# Mutating a nanobody against an HTH marR-type domain-containing protein

The target is an HTH marR-type domain-containing protein: MLVKQQAVRPAGLTVAQYAALLVLNDHPGVSAAELARRCRVTPQTMTTILRNLEAADLIVRVPHEVHRNVLETRLTEAGRAAFEVADERASAVERRLADEFSAEERETLRALLARCSKVLTEQA

The starting nanobody, numbered sequentially along its chain: QVQLQESGGGLVQPGSSLRLSCAASGFNFEHARMAWVRQAPGKGPEWVSSINSSGSDTWYATSVKGRFSISRDNPSKTLYLQMNSLRPEDSAVYYCAREISLFLLGEYLYRGQGTQVTVSS

Modelled complex:
């Protein structure tokens, strides 16, 4: 998490904002409900994310042509540009890890980190 | 619905070439960073190569650099992997994938069913 947060921070994005922009890059026009499901956050959390992104001029929200009480969400040009910077930085981190460790080493590391997380959350 | 369909695999001898293709639909392919990933029996997935949305930048794992070439054709929504100088250690199922984001730990957002490449004398 910390490494991923550091990768997207220079683009001015939180990890949650980056995730929302990624889904919108791939699926323009999805509703806030669909976006929340794909980003695995509550609808309330997604509403806050979208409000902040809209205030920053990174997305636009427009009424659905048929269901006027549903908003479609799309990237602005500025939103696409910000996403591309963050996405390249995040992907570069992933590629460096892929080069440093074998597939077996990465699977072992993932399993060990999962065990650490389980132990730490159970000791609360 | 997102679909990624790989093709072009086969059984070949060491030193041979193969060209893999991947037909994509159901997402904004022309704006997506794409990757090839391979998985040998009993091993975890191994990143092979990535390409940015326009195709202007490409990246390769050290094990394949100089031998493999990734490319894309955005009008036809197709991703390619040219594999030259194939070695037995390149034998694996090759998957076309939407490149891993920060939120998909150890997994690709979308990937196909894969195409088998077997390099054997």
């Amino acid at each position: 998490m910390l490494v991923k947060q550091q990768a997207v921070r220079p683009a001015g994005l939180t990890v949650a904002q980056y995730a929302a922009l990624l889904v919108l890059n791939d699926h323009p026009g999805v509703s806030a409900a669909e976006l929340a499901r794909r980003c695995r956050v509550t609808p309330q959390t997604m509403t806050t994310i979208l409000r902040n992104l809209e205030a920053a001029d990174l997305i636009v929200r427009v009424p659905h042509e048929v269901h006027r009480n549903v908003l479609e969400t799309r990237l602005t040009e500025a939103g696409r540009a910000a996403f591309e910077v963050a996405d390249e930085r995040a992907s570069a981190v992933e590629r460096r890890l892929a080069d440093e460790f074998s597939a077996e080493e990465r699977e072992t590391l993932r399993a060990l980190l999962a065990r650490c997380s389980k132990v730490l959350t159970e000791q609360a | 619905q997102v679909q990624l369909q790989e093709s072009g695999g086969g059984l070949v001898q060491p030193g041979s070439s193969l060209r893999l293709s991947c037909a994509a639909s159901g997402f904004n392919f022309e704006h997506a960073r794409m990757a090839w990933v391979r998985q040998a029996p009993g091993k975890g997935p191994e990143w092979v190569s990535s390409i940015n949305s326009s195709g202007s930048d490409t990246w390769y794992a050290t094990s394949v650099k100089g031998r493999f070439s990734i490319s894309r054709d955005n009008p036809s929504k197709t991703l390619y992997l040219q594999m030259n100088s194939l070695r037995p250690e390149d034998s694996a199922v090759y998957y076309c994938a939407r490149e891993i984001s920060l939120f998909l730990l150890g997994e690709y957002l979308y990937r196909g069913q894969g195409t088998q490449v077997t390099v054997s004398s």

All structures here, and all changes in binding, are computed estimates rather than measurements.

## 1. Positions 33, 50 and 53

The starting nanobody is our template. Its R33, in CDR1, forms a salt bridge with target D87 and a hydrogen bond with S91, while its S50 and S53, in CDR2, graze target R95 and E84 respectively. What's the verdict on R to H at position 33, S to K at 50 and S to M at 53?

Very unfavourable, with far weaker predicted binding. The variant cannot be placed reliably on the target, and no single mutation can be blamed.

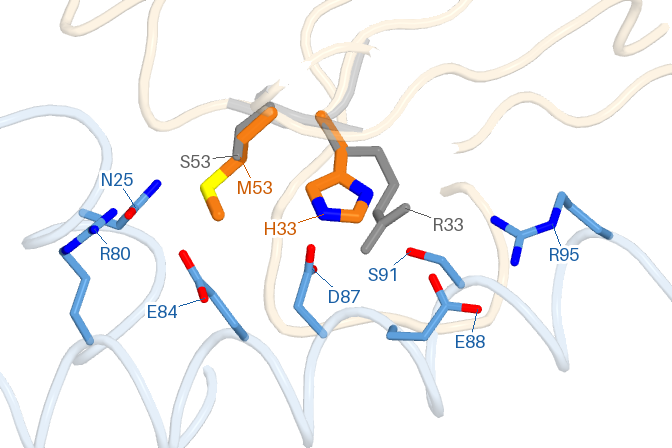
R to H at 33 and S to M at 53, overlaid on the template's pose near target E84, D87 and S91, with old side chains gray, new ones orange and target residues blue. Throughout, dashed lines are the polar contacts of just the one model drawn; a bond that most other predictions lack is treated as absent in the text.

## 2. Position 50

Binder S50 only brushes target R95. Would S to W at position 50 compromise the binder's hold?

Yes, the predicted hold weakens. No dependable pose emerges, though tryptophan may simply need more room than this spot offers.

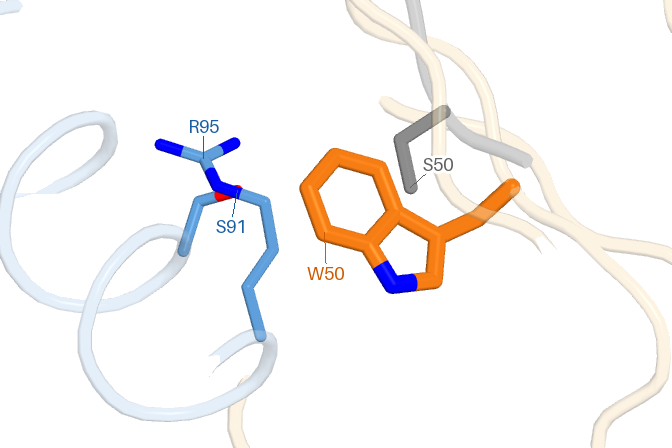
S to W at 50, beside target S91 and R95.

## 3. Position 27

In CDR1, binder F27 makes light contact with target D26 and H27. Can you tell whether F to K at position 27 makes a weaker binder?

It does, according to the prediction. The bound arrangement becomes uncertain, and such faint contacts hardly explain the loss. Perhaps the ring supports the shape of CDR1.

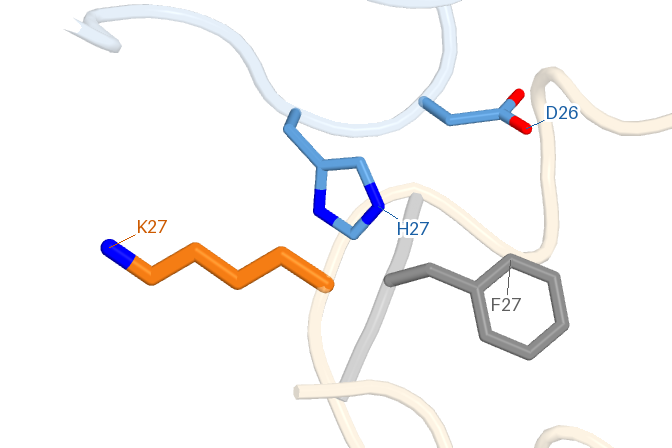
F to K at 27, overlaid on the template's pose beside target D26 and H27.

## 4. Position 33

Binder R33 bonds with target D87 and S91, but also lies near the target's positively charged R95. How should we judge R to T at position 33?

Favourably: predicted binding improves, and this variant becomes the template. T33 merely skims target D87, but the binder's framework gains contacts. Its G44 backbone hydrogen-bonds to target E104, while its W47 rests against target D99 and its T62 hydrogen-bonds to that same residue. A small, neutral side chain may let the nanobody settle differently, outweighing the lost salt bridge in this setting.

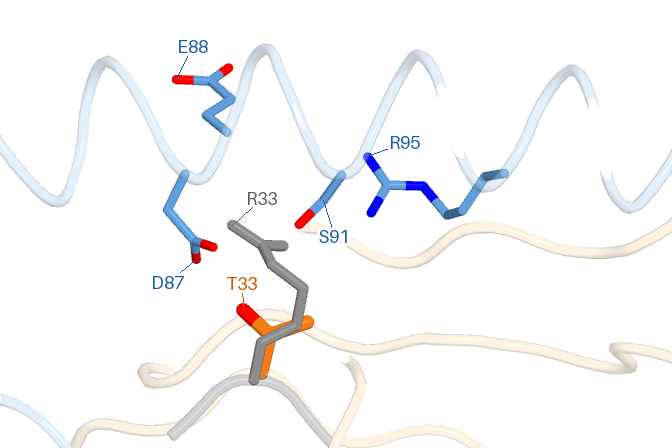
R to T at 33, with target D87, E88, S91 and R95.

## 5. Position 103

In CDR3, binder F103 lies against target E94 and L97. Is F to G at position 103 likely to loosen the hold?

Yes, severely, in the prediction, and no trustworthy pose remains. This template probably depends on the ring's packing against the target helix, which glycine cannot supply.

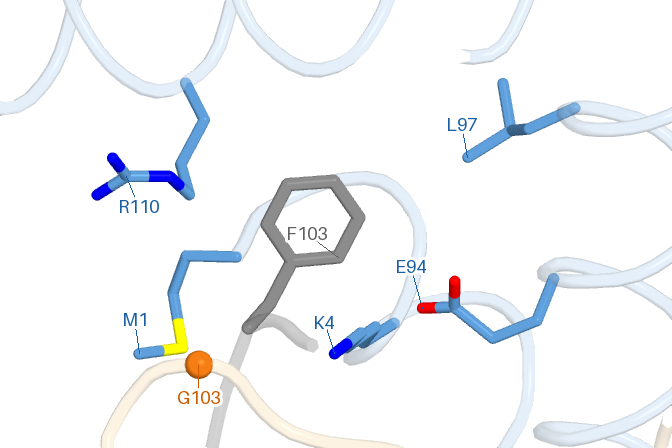
F to G at 103, near target K4, E94 and L97.

## 6. Positions 28, 59 and 100

Binder N28 hydrogen-bonds with the backbone of target N25 and D26. Binder W59 leans on target R95, and binder I100 grazes target L22. Do we get a weaker binder from N to H at position 28, W to Q at 59 and I to M at 100?

Yes, a far weaker one is predicted, with no reliable placement. Disturbing a polar anchor and an aromatic contact together could be responsible, but their effects cannot be separated.

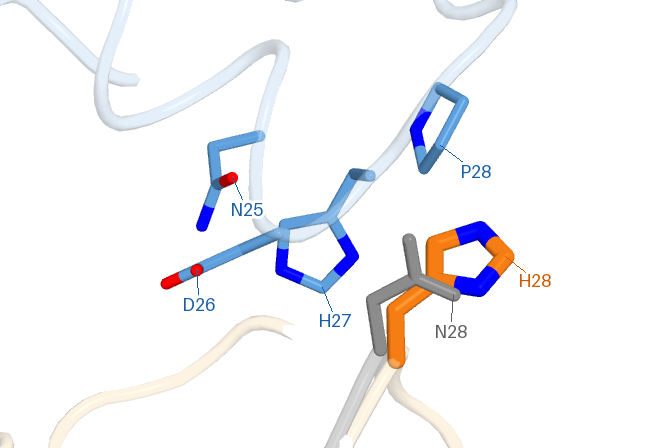
N to H at 28, overlaid on the template's pose by target N25, D26, H27 and P28.

## 7. Positions 28, 50 and 101

Binder N28 holds target N25 and D26, binder S50 brushes target R95, and binder S101 just reaches target K4 and E94. What's the verdict on N to I at position 28, S to D at 50 and S to Y at 101?

Unfavourable, with weaker computed binding. D50 gains a salt bridge to target R95, and Y101 lies against target A90, S91 and E94. However, I28 loses the hydrogen bond to target N25, binder E99 loses its own bridge to target R95, and binder G44 and W47 let go of target E104 and D99. The new contacts seem to displace more useful ones.

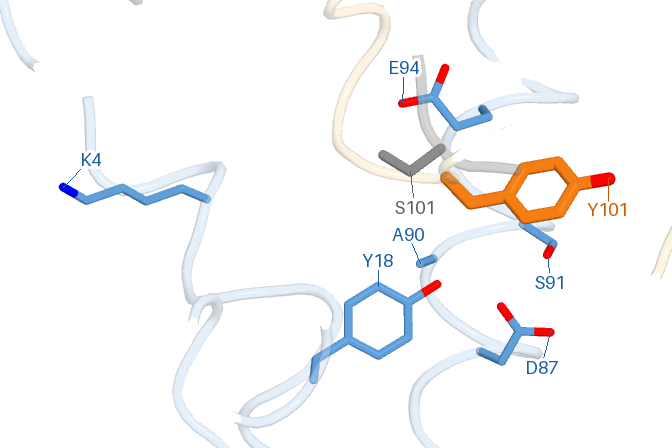
S to Y at 101, among target K4, Y18, A90, S91 and E94.

## 8. Positions 100 and 101

Binder I100 scarcely meets target L22, and binder S101 scarcely meets target K4 and E94. Would I to S at position 100 with S to G at 101 compromise the hold?

Unlikely: the hold is predicted to tighten, and this becomes the template. S100 nestles against target L22, and the G101 backbone hydrogen-bonds to target K4 and Y18. Binder L102 picks up target A19, although binder F103 loses its packing and binder Y110 its hydrogen bond to target R38. Together, the smaller residues may let CDR3 approach more closely.

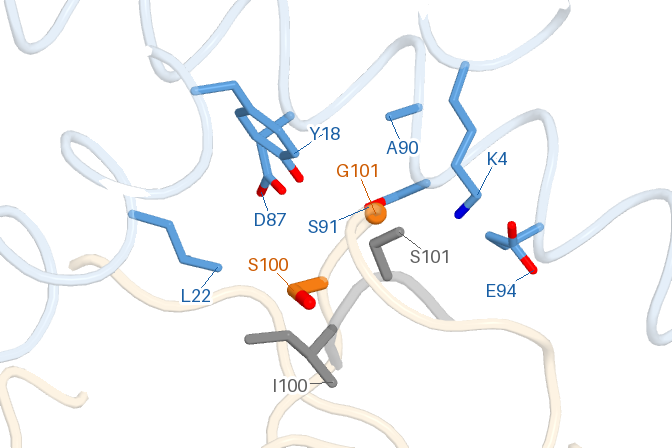
I to S at 100 and S to G at 101, with target K4, Y18 and L22.

## 9. Positions 100, 101 and 105

Binder S100 and G101 now engage target L22, K4 and Y18. Binder L105 contacts target L97, A98 and R106, and its backbone hydrogen-bonds to target E94. Is the binder weaker after S to N at position 100, G to H at 101 and L to Y at 105?

Yes, far weaker by prediction, and its position on the target is unresolved. Every mutation adds bulk, so crowding is plausible.

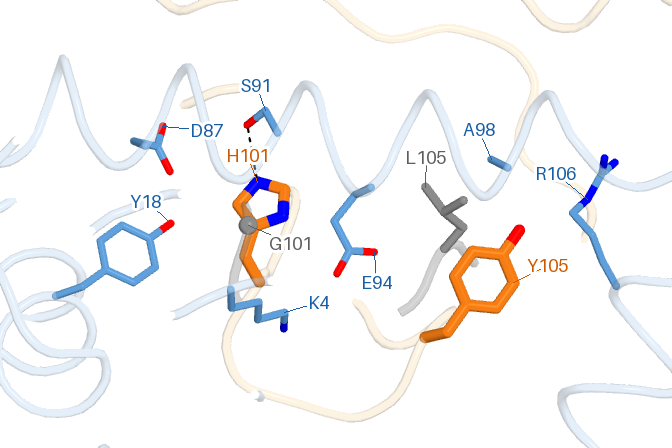
G to H at 101 and L to Y at 105, near target K4, Y18, E94 and R106.

## 10. Positions 27 and 105

Binder F27 skims target D26 and H27, while binder L105 sits against target L97, A98 and R106. What do you make of F to L at position 27 with L to F at 105?

It is unfavourable: modelled binding weakens. L27 rests on target D26, but F105 finds no lasting contact. Either mutation, or the pairing, could be at fault.

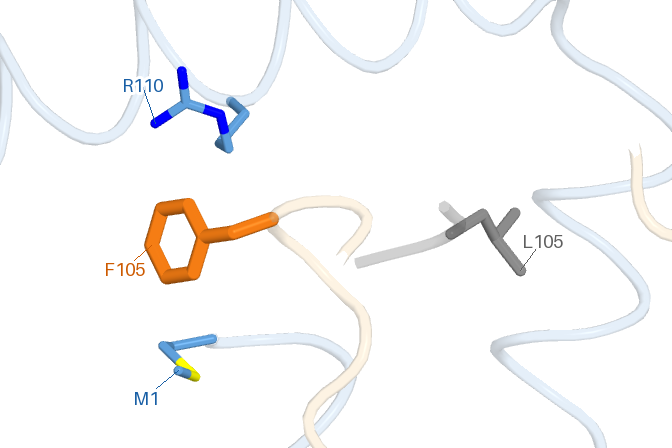
L to F at 105, with the template overlaid on the variant's pose near target M1 and R110.

## 11. Positions 33, 103 and 105

Binder T33 grazes target D87, binder F103 now only brushes target K4 and E94, and binder L105 contacts target L97, A98 and R106. Would the hold suffer from T to R at position 33, F to G at 103 and L to F at 105?

Probably not: a tighter hold is predicted, and all three mutations enter the template. R33 forms salt bridges with target D87 and E88, though it remains near target R95. F105 keeps the backbone bond to target E94 and fits against target L97, R106, L109 and R110.

No mutation earns the credit alone, but notice how context matters. Glycine at 103, so costly in variant 5, is probably tolerated because the ring it replaces has already lost its packing. Likewise, the altered CDR3 may position the nanobody to make better use of arginine at 33.

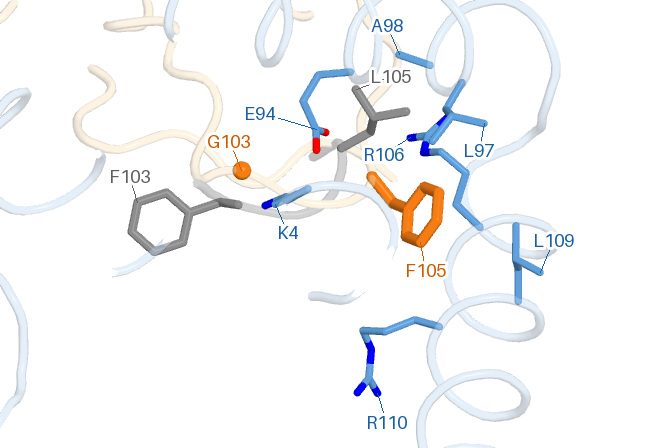
L to F at 105 and F to G at 103, with target E94, L97, R106, L109 and R110.

## 12. Position 101

The backbone of binder G101 hydrogen-bonds to target Y18. What's the verdict on G to W at position 101?

Unfavourable, with weaker predicted binding. W101 spreads across target K4, V8, V15, Y18, A90 and E94, and its backbone bond switches to K4. Meanwhile, packing is lost between binder R33, L104 and F105 and target D87, K4 and R110 respectively. The large ring appears to win its contacts by unseating other residues.

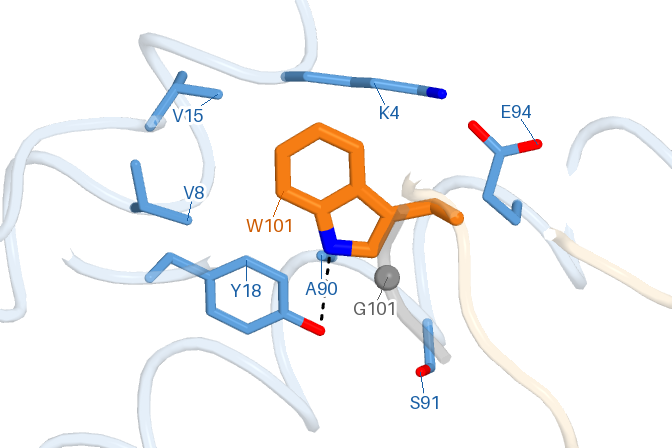
G to W at 101, among target K4, V8, V15, Y18, A90 and E94.

## 13. Position 101

Again we begin from binder G101 and its backbone bond to target Y18. Would G to I at position 101 compromise the hold?

Yes, the computed hold is far weaker, and no convincing pose is found. Isoleucine branches next to the backbone, which may be especially awkward where the loop runs close to the target.

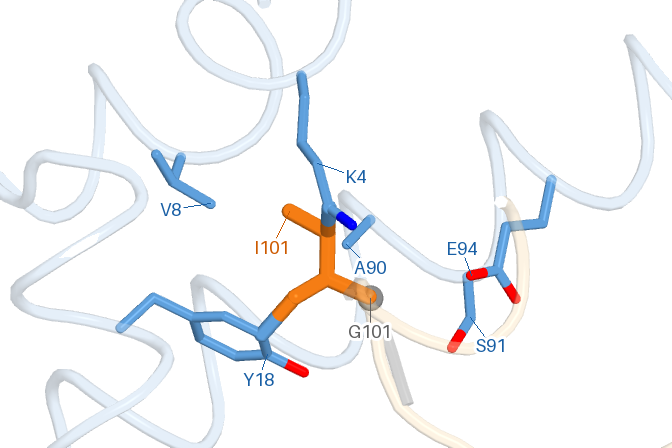
G to I at 101, near target K4, Y18, A90 and E94.

## 14. Position 102

Binder L102 lies against target Y18, A19 and L22, with a backbone hydrogen bond to target K4. Might L to Q at position 102 make a weaker binder?

Not weaker, just about equivalent in the prediction, so the template keeps leucine. Q102 still contacts target Y18 and L22, although the A19 contact and K4 bond disappear, as does binder L104's packing against target K4. Glutamine's methylene groups may preserve the packing that matters most.

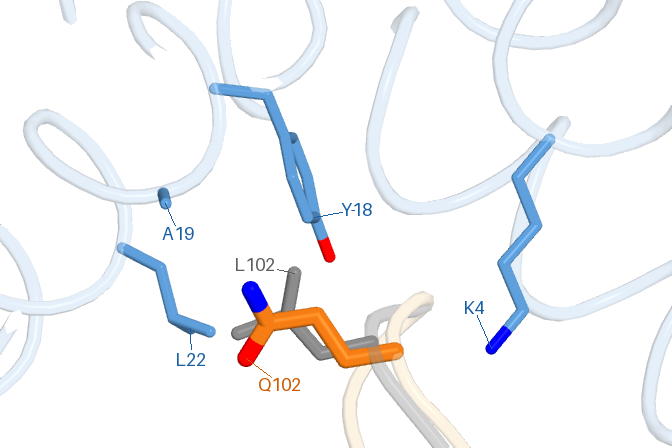
L to Q at 102, with target K4, Y18, A19 and L22.

## 15. Positions 103, 105 and 109

Binder G103 skims target K4 and E94, binder F105 occupies the patch around target L97, and the binder's L109 touches target L22. How should we judge G to D at position 103, F to E at 105 and L to N at 109?

Very unfavourably: predicted binding falls steeply, leaving no credible pose. Likely causes include lost hydrophobic packing and new negative charge near target E94.

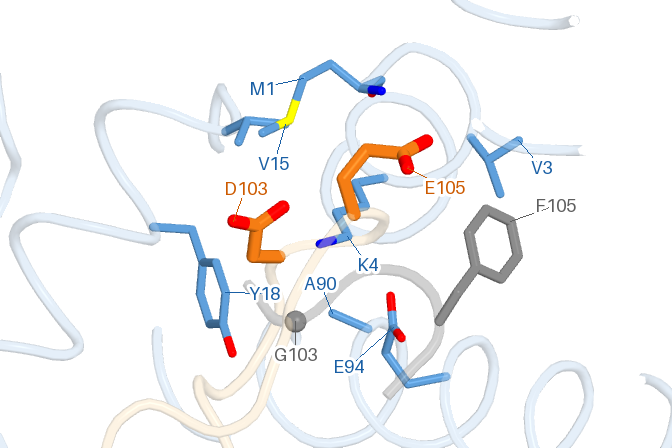
F to E at 105 and G to D at 103, overlaid on the template's pose near target K4, Y18 and E94.

## 16. Position 27

Binder F27 still makes only glancing contact with target D26 and H27. Is F to Q at position 27 likely to loosen the hold?

Yes, the modelled hold loosens. Q27 gains a hydrogen bond to target H27, and binder G106 one to target E94. But binder N28 loses its backbone bond and packing with target D26, and binder L102 its bond to target K4. This fits the idea that phenylalanine positions CDR1.

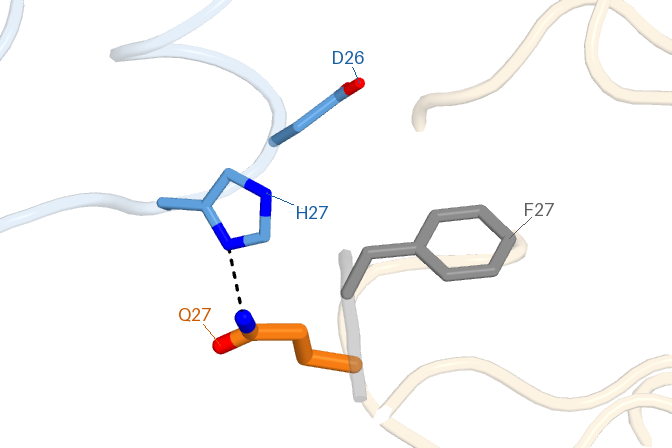
F to Q at 27, beside target D26 and H27.

## 17. Positions 101 and 103

Binder G101 bonds to target Y18 through its backbone, and binder G103 lightly meets target K4 and E94. Can you tell whether G to S at position 101 with G to F at 103 weakens the binder?

It does, by prediction. S101 hydrogen-bonds to target K4, Y18 and S91, yet F103 hardly engages. Binder E99 loses its salt bridge to target R95, and binder S100 its packing against target L22. Either added side chain may shift the loop.

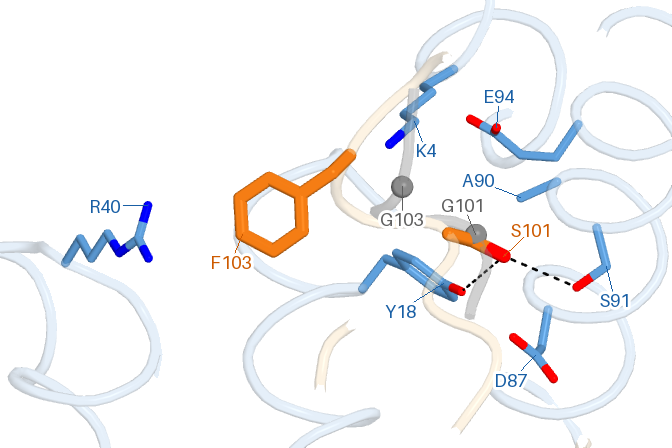
G to S at 101 and G to F at 103, with target K4, Y18, S91 and E94.

## 18. Positions 27 and 105

Binder F27 brushes target D26 and H27, while binder F105 rests among target L97, R106, L109 and R110. What's the verdict on F to K at both positions 27 and 105?

Very unfavourable, with far weaker predicted binding and no dependable placement. Lysine at 27 is already costly alone in variant 3. At 105, it probably adds to the damage by bringing positive charge to a patch of leucines and arginines.

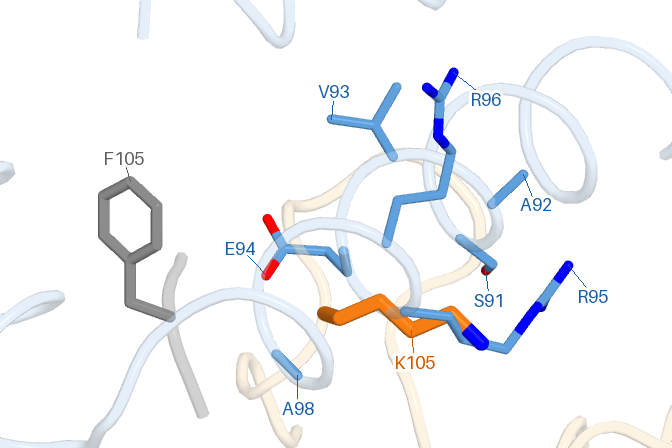
F to K at 105, overlaid on the template's pose near target E94, R95 and A98.

## What this target wants from a binder

The best design is variant 11: QVQLQESGGGLVQPGSSLRLSCAASGFNFEHARMAWVRQAPGKGPEWVSSINSSGSDTWYATSVKGRFSISRDNPSKTLYLQMNSLRPEDSAVYYCARESGLGLFGEYLYRGQGTQVTVSS

It differs from the start by I to S at position 100, S to G at 101, F to G at 103 and L to F at 105. Its predicted binding is far better, and its interface is modelled with moderate confidence.

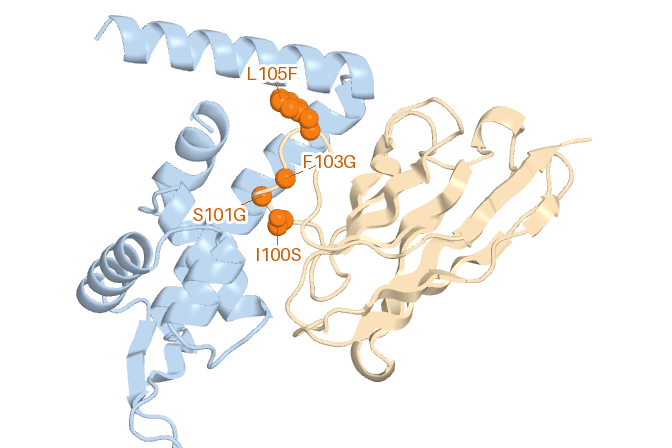
The whole final complex, with the target pale blue, the binder pale orange and side chains that differ from the start as orange spheres.

The predictions favour a CDR3 with small residues at 100 and 101, especially glycine at 101, whose backbone reaches target Y18. Larger residues supply the packing: binder F105 against target L97, R106, L109 and R110, and leucine or glutamine at binder 102 against target Y18 and L22. Glycine at 103 is favoured only alongside the other changes in this loop.

Polar contacts complete the modelled interface. Binder R33 pairs with target D87 and E88, binder R98 with target D26, and binder E99 with target R95, although the best choice at 33 depends on context. Binder N28 holds the target loop around D26, apparently supported by binder F27, and binder Y110 hydrogen-bonds to target H27 and R38. The binder's W47 and W59 add aromatic packing against target R95.

The predictions argue against bulk at binder position 101, polar replacements for F27 and, from combined mutations only, charge at 105. Above all, they disfavour new contacts that come at the expense of established ones.